Client: Which surface of the target does this antibody Fv cover?

Consultant: It covers a patch of helices and loops on a winged helix-turn-helix transcriptional regulator from Alicyclobacillus. Arginines and acidic residues there lie among prolines, a tyrosine and aliphatic side chains.

Client: The target sequence is: MMAAKQTALSERQLDVLNCIKEHVQANGYPPTTREIGEILNMKSTSTVHQHLGRLRDKGYVDWIDGAPRTLRIVK

The starting design is: VH: EVKLEESGGGLVQPGGSMKLSCAASGFDFEDYVMDWVRQSPEKGLEWVAEILTEEGGYATNYAESVKGRFTISRDDSRSVVYLQMNNLKPEDTGIYYCTGIYFYYWGQGTTLTVSS VL: DIVLTQSPASLAVSLGQRATISCRASESVTYGKLILLNWFQQKAGQPPKFLIYAASKLRSGVPARFSGSGSGTDFSLIIHPVEEDDTAVYFCQQILRLPLTFGGGTKLEIK

Predicted starting complex, target first:
């Protein structure tokens, strides 16, 4: 069986991941969804949530639904 | 500089009421869940209540021991979180801390004493 | 409720030696790759100070002589080498499930 190629991040997904990494490095905690949207000029939190969902599916971040302070970089 | 400053503690008789305030500065207060945590010699550190952001519908959650008696609220325009405490009991005695930004920052605490 | 049991309740450690503080959870505080356990330091007359998140990740500015480990239900905070400034009570905290809970604390003294 051929090893599946790991799905590459889109440019916007990489932007979101880097935004989180940079915020944690500077402040010691992750940014809020509103802060991500402001930094990356995204007009709705729905768009930010979609990118976070894709990053979660690819194993870069994780959180527990309904627990707002559990977002973490895991990869 | 992130700063949290609690006020409103004091001595109160059982059955009484007290309202605590926590003034926040140095961060975007409206973007963070805020919590009250209390501390006593008998029970140690005890989470009391949380209030979510506007994005989270300002939802509130409470420790079972305070449900129906305590109400957490926030005023984002003034960067203040409150704790209204009714029907106070001696076991509510302790130091009450305001905490935020994922428990990274805590105030100095305000002391509540519930005693006859 | 997830009960966090710390041991020992207190310990005295010689300057420069290793202190090991245990925290055991009544249920797993690991969810997938998330480890939802924090450590705090509290010095006399002060509020708790955040040290470690995700069981092992140091908050910026925390000295490298602090370290944490564990997963599931069993966690340790290690201080090596201990210094005089480390005299404090140390607490673990879980943030997986409401109500959020803290361990009972471990008092560290430097002999």
């Amino acid at each position: 069986m051929m090893a599946a190629k790991q799905t590459a991040l889109s440019e916007r997904q990489l932007d979101v991941l880097n935004c989180i990494k940079e915020h944690v490095q500077a402040n010691g905690y992750p940014p809020t969804t509103r802060e991500i949207g402001e930094i990356l000029n995204m007009k709705s939190t729905s768009t930010v949530h979609q990118h976070l969902g894709r990053l979660r599916d690819k194993g870069y971040v994780d959180w527990i639904d309904g627990a707002p302070r559990t977002l973490r970089i895991v990869k | 500089e992130v700063k949290l400053e609690e006020s409103g503690g004091g001595l109160v008789q059982p059955g009484g009421s007290m309202k605590l305030s926590c003034a926040a500065s140095g961060f975007d207060f409206e973007d963070y869940v805020m919590d009250w945590v209390r501390q006593s010699p008998e029970k140690g550190l005890e989470w009391v209540a949380e209030i979510l952001t506007e994005e989270g519908g300002y939802a509130t959650n409470y420790a079972e021991s305070v449900k129906g008696r305590f109400t957490i609220s926030r005023d984002d325009s003034r960067s203040v979180v409150y704790l209204q405490m009714n029907n106070l009991k001696p076991e509510d005695t302790g130091i009450y801390y305001c905490t935020g930004i994922y428990f990274y920052y805590w105030g100095q605490g305000t002391t509540l004493t519930v005693s006859s | 409720d997830i009960v966090l049991t710390q041991s020992p309740a207190s310990l005295a450690v010689s300057l420069g030696q290793r202190a090991t503080i245990s925290c055991r959870a009544s249920e797993s505080v690991t969810y997938g790759k998330l480890i939802l356990l924090n450590w705090f330091q509290q010095k006399a007359g002060q509020p708790p100070k955040f040290l470690i998140y995700a069981a092992s990740k140091l908050r910026s500015g925390v000295p490298a002589r602090f370290s944490g480990s564990g997963s599931g239900t069993d966690f340790s905070l290690i201080i090596h080498p201990v210094e005089e400034d480390d005299t404090a009570v140390y607490f673990c905290q879980q943030i997986l499930r409401l109500p959020l809970t803290f361990g009972g604390g471990t008092k560290l003294e430097i002999k």

How should I read the outcomes?

Consultant: The structures are predicted, and every verdict on binding is computed from their interfaces rather than measured. Numbering runs sequentially along each chain, without an antibody scheme. Heavy and light denote the binder's chains, and each mutant is made from and compared with the incumbent, the best design so far.

Client: What happens with heavy Asp28 to Asn together with heavy Tyr32 to Ser?

Consultant: The pair is predicted to impair binding, so the starting design stays. In that design's CDR-H1, Asp28 sits near the like-charged target Glu35, while Tyr32 hydrogen-bonds to that glutamate and rests against target Thr32. Neither new residue can be placed reliably. Losing the tyrosine may outweigh any relief of repulsion, but the two effects cannot be separated.

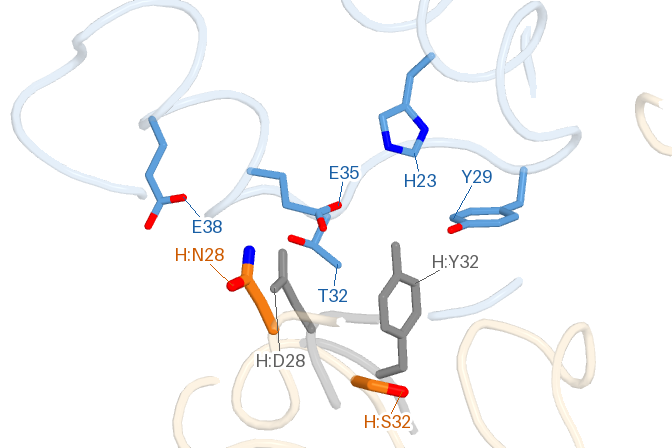
Heavy Asp28 to Asn and Tyr32 to Ser near target Thr32 and Glu35, with old side chains gray, new ones orange and target residues blue. Each close-up shows one of several predicted models, with close polar atoms joined by dashes; the description keeps to bonds found in a majority of the models.

Client: And heavy Ile101 to Val?

Consultant: Predicted binding is about the same, and the incumbent stays. Either side chain at this CDR-H3 position lies against target Tyr29, which suggests that isoleucine's extra methyl group adds little. Elsewhere, light Tyr53 loses contact with target Arg72.

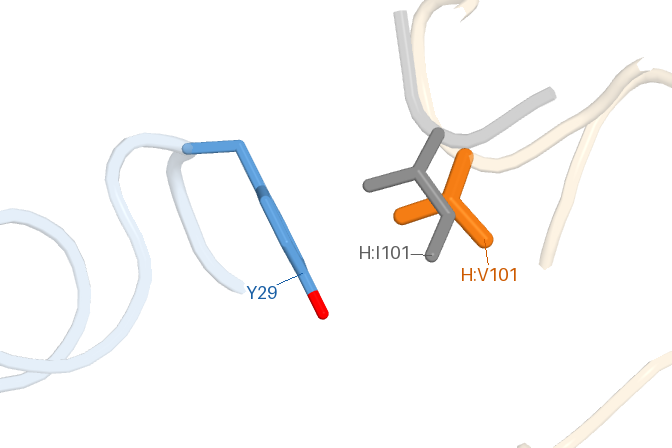
Heavy Ile101 to Val beside target Tyr29.

Client: What about heavy Ile101 to Pro with light Leu100 to Phe?

Consultant: Together they leave predicted stability essentially unchanged, and neither is kept. Proline still meets target Tyr29, and in CDR-L3 the phenylalanine presses on target Arg69, which leucine only grazes. However, heavy Val33 leaves target Pro68, and heavy Glu55 loses its hydrogen bonds to target Thr33 and His49. Gains and losses may cancel.

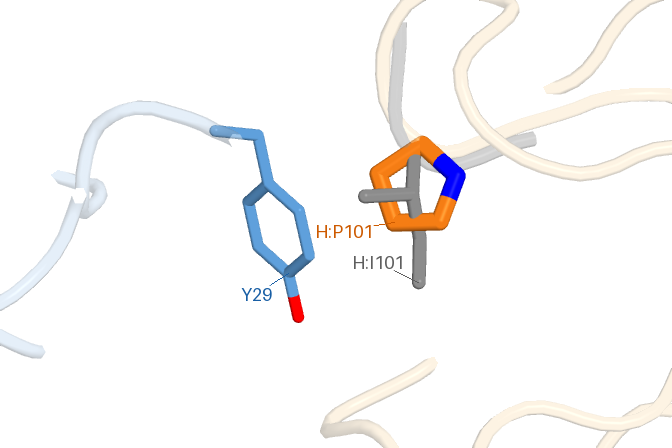
Heavy Ile101 to Pro beside target Tyr29.

Client: What does light Gly32 to Arg do?

Consultant: It is predicted to stabilize the complex, and this mutant becomes the incumbent. The CDR-L1 glycine has no consistent contact with the target, whereas arginine reaches target Asp62 and forms a salt bridge. It also approaches the positive target Arg56, but the attraction apparently outweighs that repulsion.

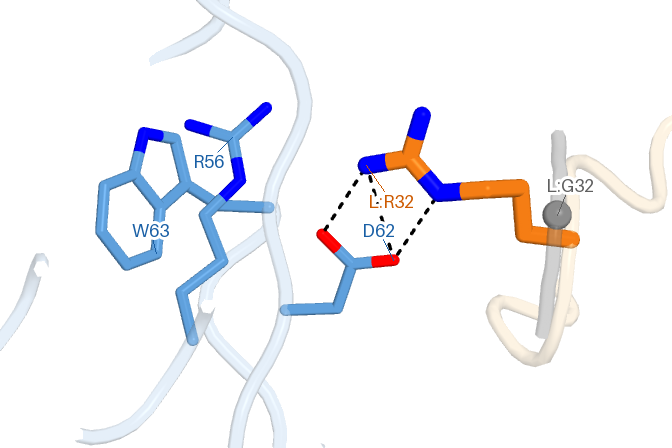
Light Gly32 to Arg near target Arg56, Asp62 and Trp63.

Client: Suppose we change light Arg32 to Asn.

Consultant: That is predicted to impair binding, so arginine stays. The shorter, neutral asparagine avoids the repulsion from target Arg56 but scarcely reaches target Asp62. This supports the salt bridge as the source of arginine's advantage.

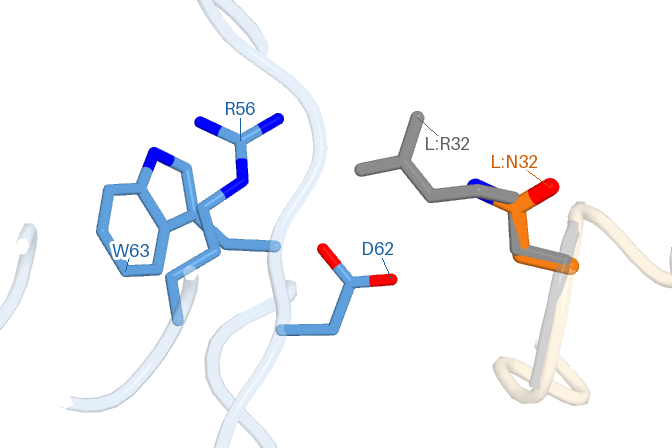
Light Arg32 to Asn near target Arg56, Asp62 and Trp63.

Client: How does heavy Gly56 to Tyr fare?

Consultant: Binding is predicted to improve, and the tyrosine is carried forward. Where glycine offers the target no lasting contact, the new CDR-H2 ring lies against target Gly66 and Pro68. Glycine backbone and a proline ring make a good resting place for a flat aromatic group, which may explain the gain. Light Ile95 also picks up contact with target Arg69.

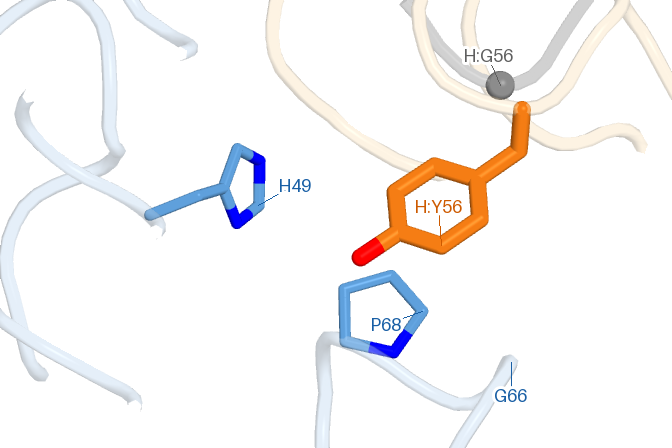
Heavy Gly56 to Tyr near target His49, Gly66 and Pro68.

Client: What about heavy Ile101 to Pro on its own?

Consultant: In this incumbent it is predicted to destabilize the complex, and isoleucine stays. Contact with target Tyr29 persists, and new contacts appear, including those of heavy Tyr105 with target Tyr29 and the Asn27 backbone. But heavy Glu55 again loses its hydrogen bonds to target Thr33 and His49, and heavy Tyr56 leaves target Gly66. Proline may shift how the heavy chain sits. The earlier proline mutant differs at several other positions, so the reason it breaks even is unclear.

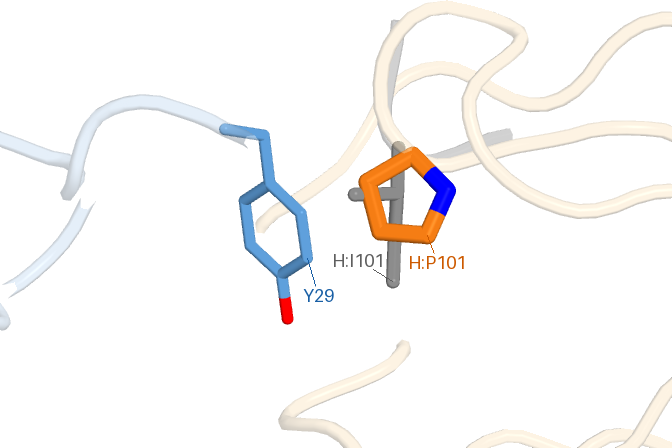
Heavy Ile101 to Pro with target Tyr29.

Client: And light Leu34 to His?

Consultant: It is predicted to impair binding severely and is dropped. This CDR-L1 leucine nestles among target Asp62, Trp63 and Arg72. The histidine has no dependable modelled position, so its contacts are unknown. A rigid polar ring may be a poor fit where leucine meets the nonpolar parts of those residues.

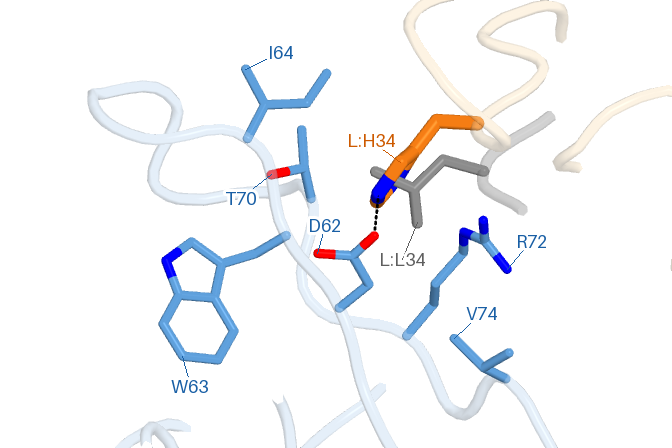
Light Leu34 to His among target Asp62, Trp63, Ile64 and Arg72.

Client: What comes of light Arg32 to Asp?

Consultant: The charge reversal is predicted to destabilize the complex greatly, so arginine remains. Aspartate touches target Asp62, putting two negative charges together in place of a salt bridge. Light Lys33 gains a backbone hydrogen bond to that residue, but packing is lost elsewhere at target Ile64, Pro68 and Arg69. The order of positive over neutral over negative suggests that target Asp62 sets this position's preference.

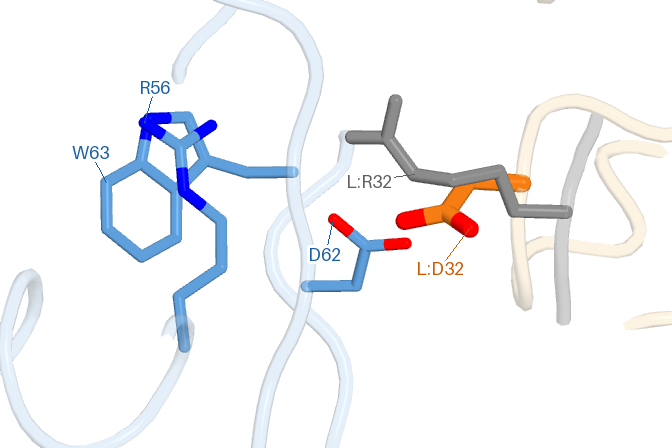
Light Arg32 to Asp near target Arg56, Asp62 and Trp63.

Client: And next door, light Lys33 to Arg?

Consultant: No real change in binding is predicted, and lysine is retained. Both lean on target Val74, probably through the hydrocarbon stems they share, and arginine's head group finds no new partner.

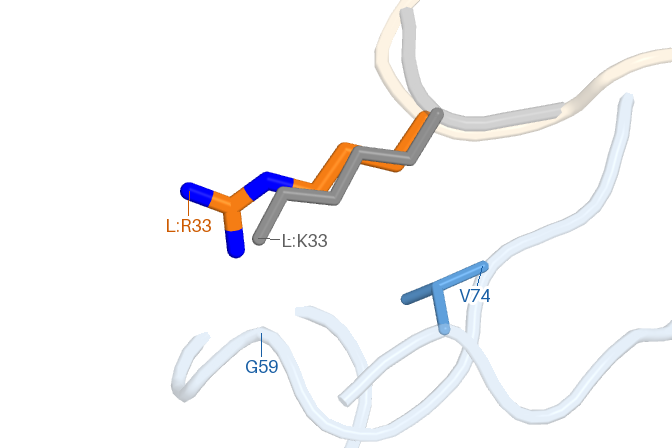
Light Lys33 to Arg near target Gly59 and Val74.

Client: What is the effect of heavy Thr53 to Ser?

Consultant: It is predicted to improve binding and joins the incumbent. Neither residue at this CDR-H2 position keeps a contact with the target. Elsewhere, heavy Tyr102 trades target Tyr29 for Pro68, which heavy Val33 releases. The contacts do not explain the gain, though removing a methyl group might let the loop settle differently.

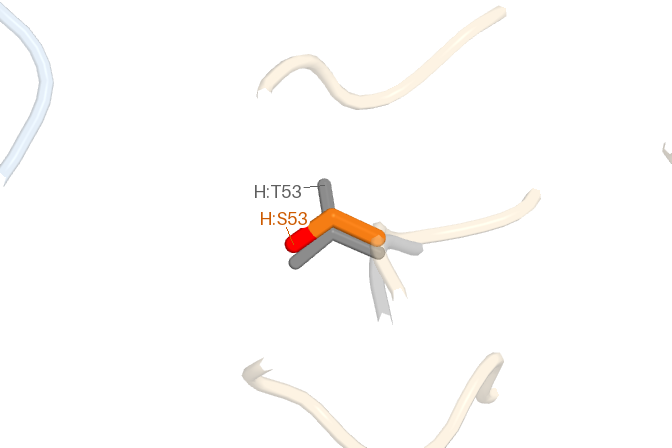
Heavy Thr53 to Ser, with no target residue near enough to be drawn.

Client: How about light Leu100 to Tyr?

Consultant: This mutant is predicted to impair binding sharply, so leucine stays. Tyrosine turns a glancing contact with target Arg69 into a fuller one. Heavy Tyr102 switches back from target Pro68 to Tyr29, and heavy Tyr32 gains a hydrogen bond to target Glu35. None of that clearly accounts for so large a loss. The hydroxyl may be hard to accommodate, since phenylalanine seems tolerated, but that evidence comes from a double mutant of the starting design.

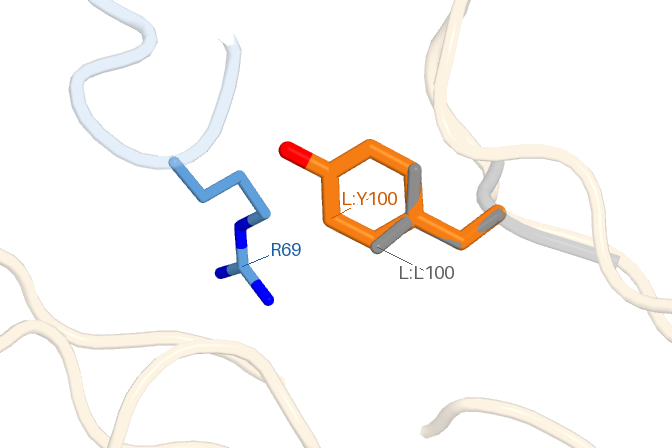
Light Leu100 to Tyr beside target Arg69.

Client: What does heavy Leu52 to Lys give?

Consultant: The complex is predicted to be about as stable as before, and the mutation is left out. In the incumbent, this CDR-H2 leucine just brushes target Gly66 and Pro68. Lysine hydrogen-bonds to the backbone of that glycine, which may only repay the cost of taking both groups away from water.

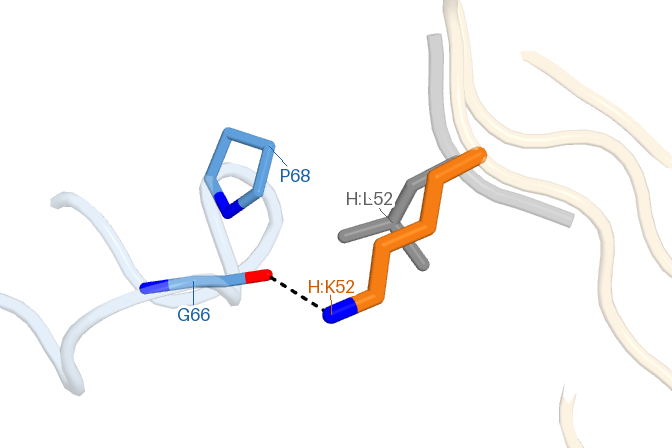
Heavy Leu52 to Lys near target Gly66 and Pro68.

Client: And heavy Tyr104 to His?

Consultant: Predicted binding holds roughly level, so the incumbent stands. The CDR-H3 tyrosine covers target Gly28 and Tyr29 and hydrogen-bonds to the glycine's backbone. Histidine keeps only the Tyr29 contact, and heavy Glu55 stops packing against target Thr33. A smaller aromatic ring seems sufficient, even without the hydrogen bond.

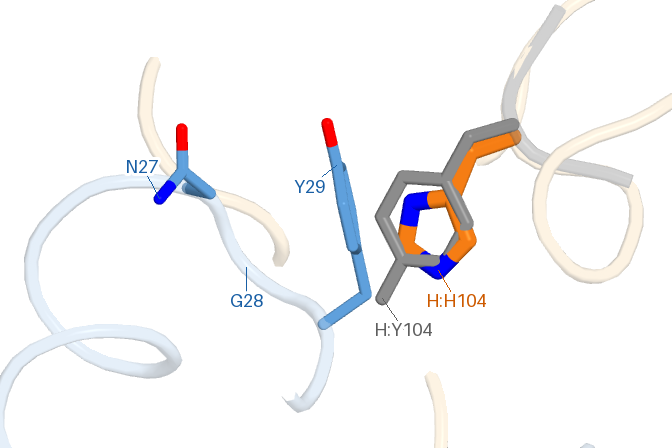
Heavy Tyr104 to His near target Asn27, Gly28 and Tyr29.

Client: What happens with light Leu34 to Val?

Consultant: It is predicted to destabilize the complex and is set aside. Valine keeps leucine's contacts with target Asp62 and Arg72 but falls short of Trp63. Light Tyr31 now touches that tryptophan, and heavy Tyr32 gains a hydrogen bond to target Glu35, apparently without compensating. Taken with the histidine result, this suggests a need for both reach and nonpolar character.

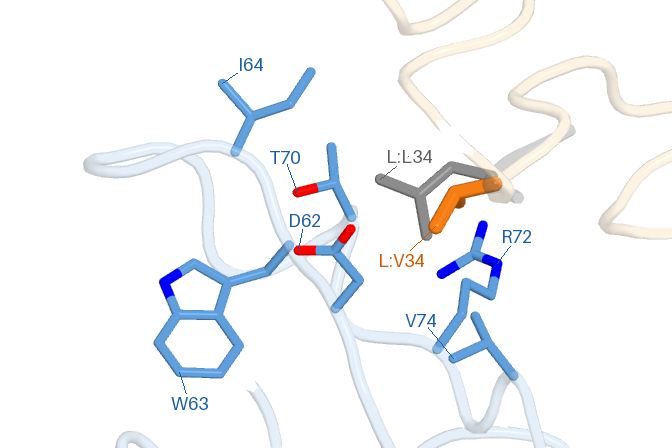
Light Leu34 to Val among target Asp62, Trp63 and Arg72.

Client: What about heavy Asp31 to Ser combined with light Tyr53 to Leu?

Consultant: The combination is predicted to stabilize the complex, and both mutations are carried forward. In CDR-H1, serine gives up aspartate's salt bridge to target Arg34, but still lies against Arg34 and Thr32 and adds a hydrogen bond to the latter. Heavy Glu30 now forms a salt bridge with that arginine. In the light framework, leucine keeps tyrosine's contact with target Arg72 and loses the one with Gly28.

Elsewhere, heavy Asp28 comes against target Glu35, while heavy Tyr56 and Tyr102 release target Gly66 and Pro68 respectively. The rearranged polar contacts may help, but neither mutation can be credited alone.

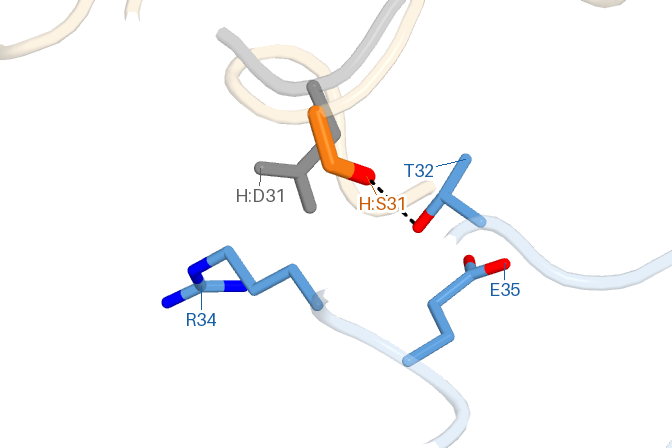
Heavy Asp31 to Ser near target Thr32, Arg34 and Glu35.

Client: And heavy Ser31 to Pro with light Leu36 to Asp?

Consultant: These are predicted to impair binding greatly, and neither is adopted. Proline still touches target Thr32 but loses serine's hydrogen bond there and its contact with Arg34. Heavy Asp28 and Tyr32 also stop packing against target Glu35. In CDR-L1, aspartate exchanges leucine's contact with target Thr70 for a salt bridge to Arg72. A distorted CDR-H1, a partly buried charge or both could be responsible.

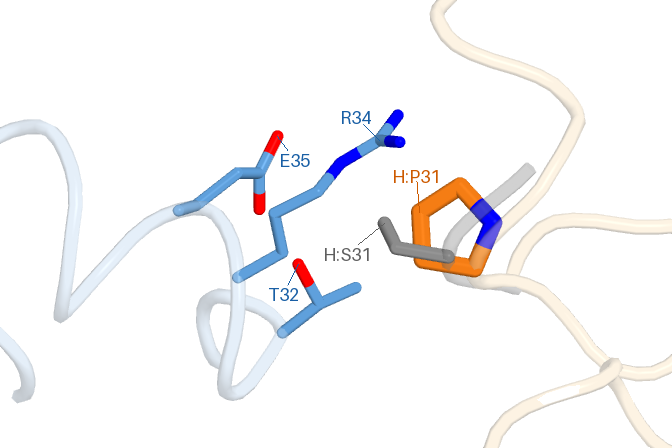
Heavy Ser31 to Pro near target Thr32, Arg34 and Glu35.

Client: How does heavy Tyr104 to Pro fare?

Consultant: It is predicted to destabilize the complex markedly, so tyrosine stays. Proline retains contact with target Tyr29 but loses both the packing and the hydrogen bond at Gly28. Heavy Tyr102 gains target Pro68, and heavy Tyr105 gains target Tyr29. Since histidine gives up the same Gly28 contacts without a clear penalty, the likelier cause is proline's constrained backbone or the missing aromatic ring.

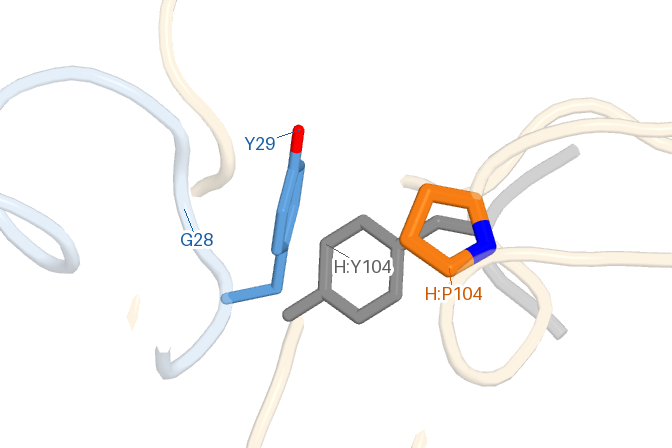
Heavy Tyr104 to Pro near target Gly28 and Tyr29.

Client: Which design comes out best overall?

Consultant: The one carrying heavy Asp31 to Ser, Thr53 to Ser and Gly56 to Tyr, with light Gly32 to Arg and Tyr53 to Leu. Together they are predicted to improve binding greatly over the start, and the interface is modelled with confidence.

Its sequence is: VH: EVKLEESGGGLVQPGGSMKLSCAASGFDFESYVMDWVRQSPEKGLEWVAEILSEEYGYATNYAESVKGRFTISRDDSRSVVYLQMNNLKPEDTGIYYCTGIYFYYWGQGTTLTVSS VL: DIVLTQSPASLAVSLGQRATISCRASESVTYRKLILLNWFQQKAGQPPKFLILAASKLRSGVPARFSGSGSGTDFSLIIHPVEEDDTAVYFCQQILRLPLTFGGGTKLEIK

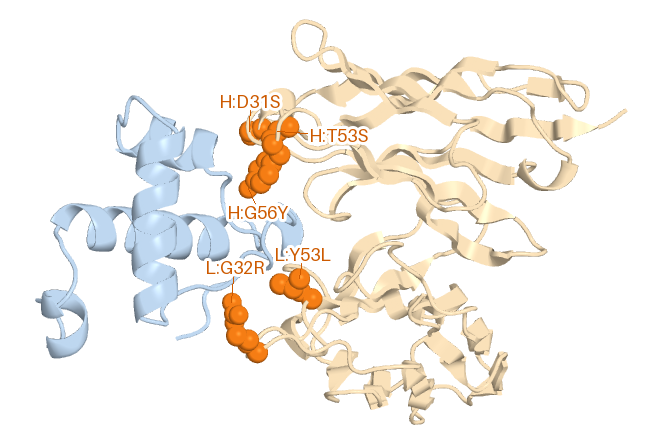
The whole final complex, with the target pale blue, the binder pale orange and side chains that differ from the start as orange spheres.

Client: So what does this target want from a binder?

Consultant: The clearest predicted preferences lie in CDR-L1: arginine at light 32 to pair with target Asp62, and leucine at light 34 to fit against target Asp62, Trp63 and Arg72. The predictions also favor tyrosine at heavy 56 over target Pro68, an aromatic ring at heavy 104 and a branched aliphatic residue at heavy 101 against target Tyr29, and serine at heavy 53, probably for an indirect reason. Heavy Ser31 and light Leu53 are favored as a pair.

In the final model, acidic residues meet two target arginines: heavy Asp28 and Glu30 at Arg34, and heavy Asp35 and Glu50 at Arg69, which heavy Tyr102 and Phe103 also flank. These look worth preserving, although no mutant isolates their contributions.

The predictions disfavor asparagine and especially aspartate at light 32, valine and especially histidine at light 34, and tyrosine at light 100. They also disfavor heavy Asn28 with heavy Ser32, and heavy Pro31 with light Asp36. No mutant that puts proline into a heavy loop comes out ahead. An added contact is not enough by itself, so judge each one by what the rest of the interface keeps.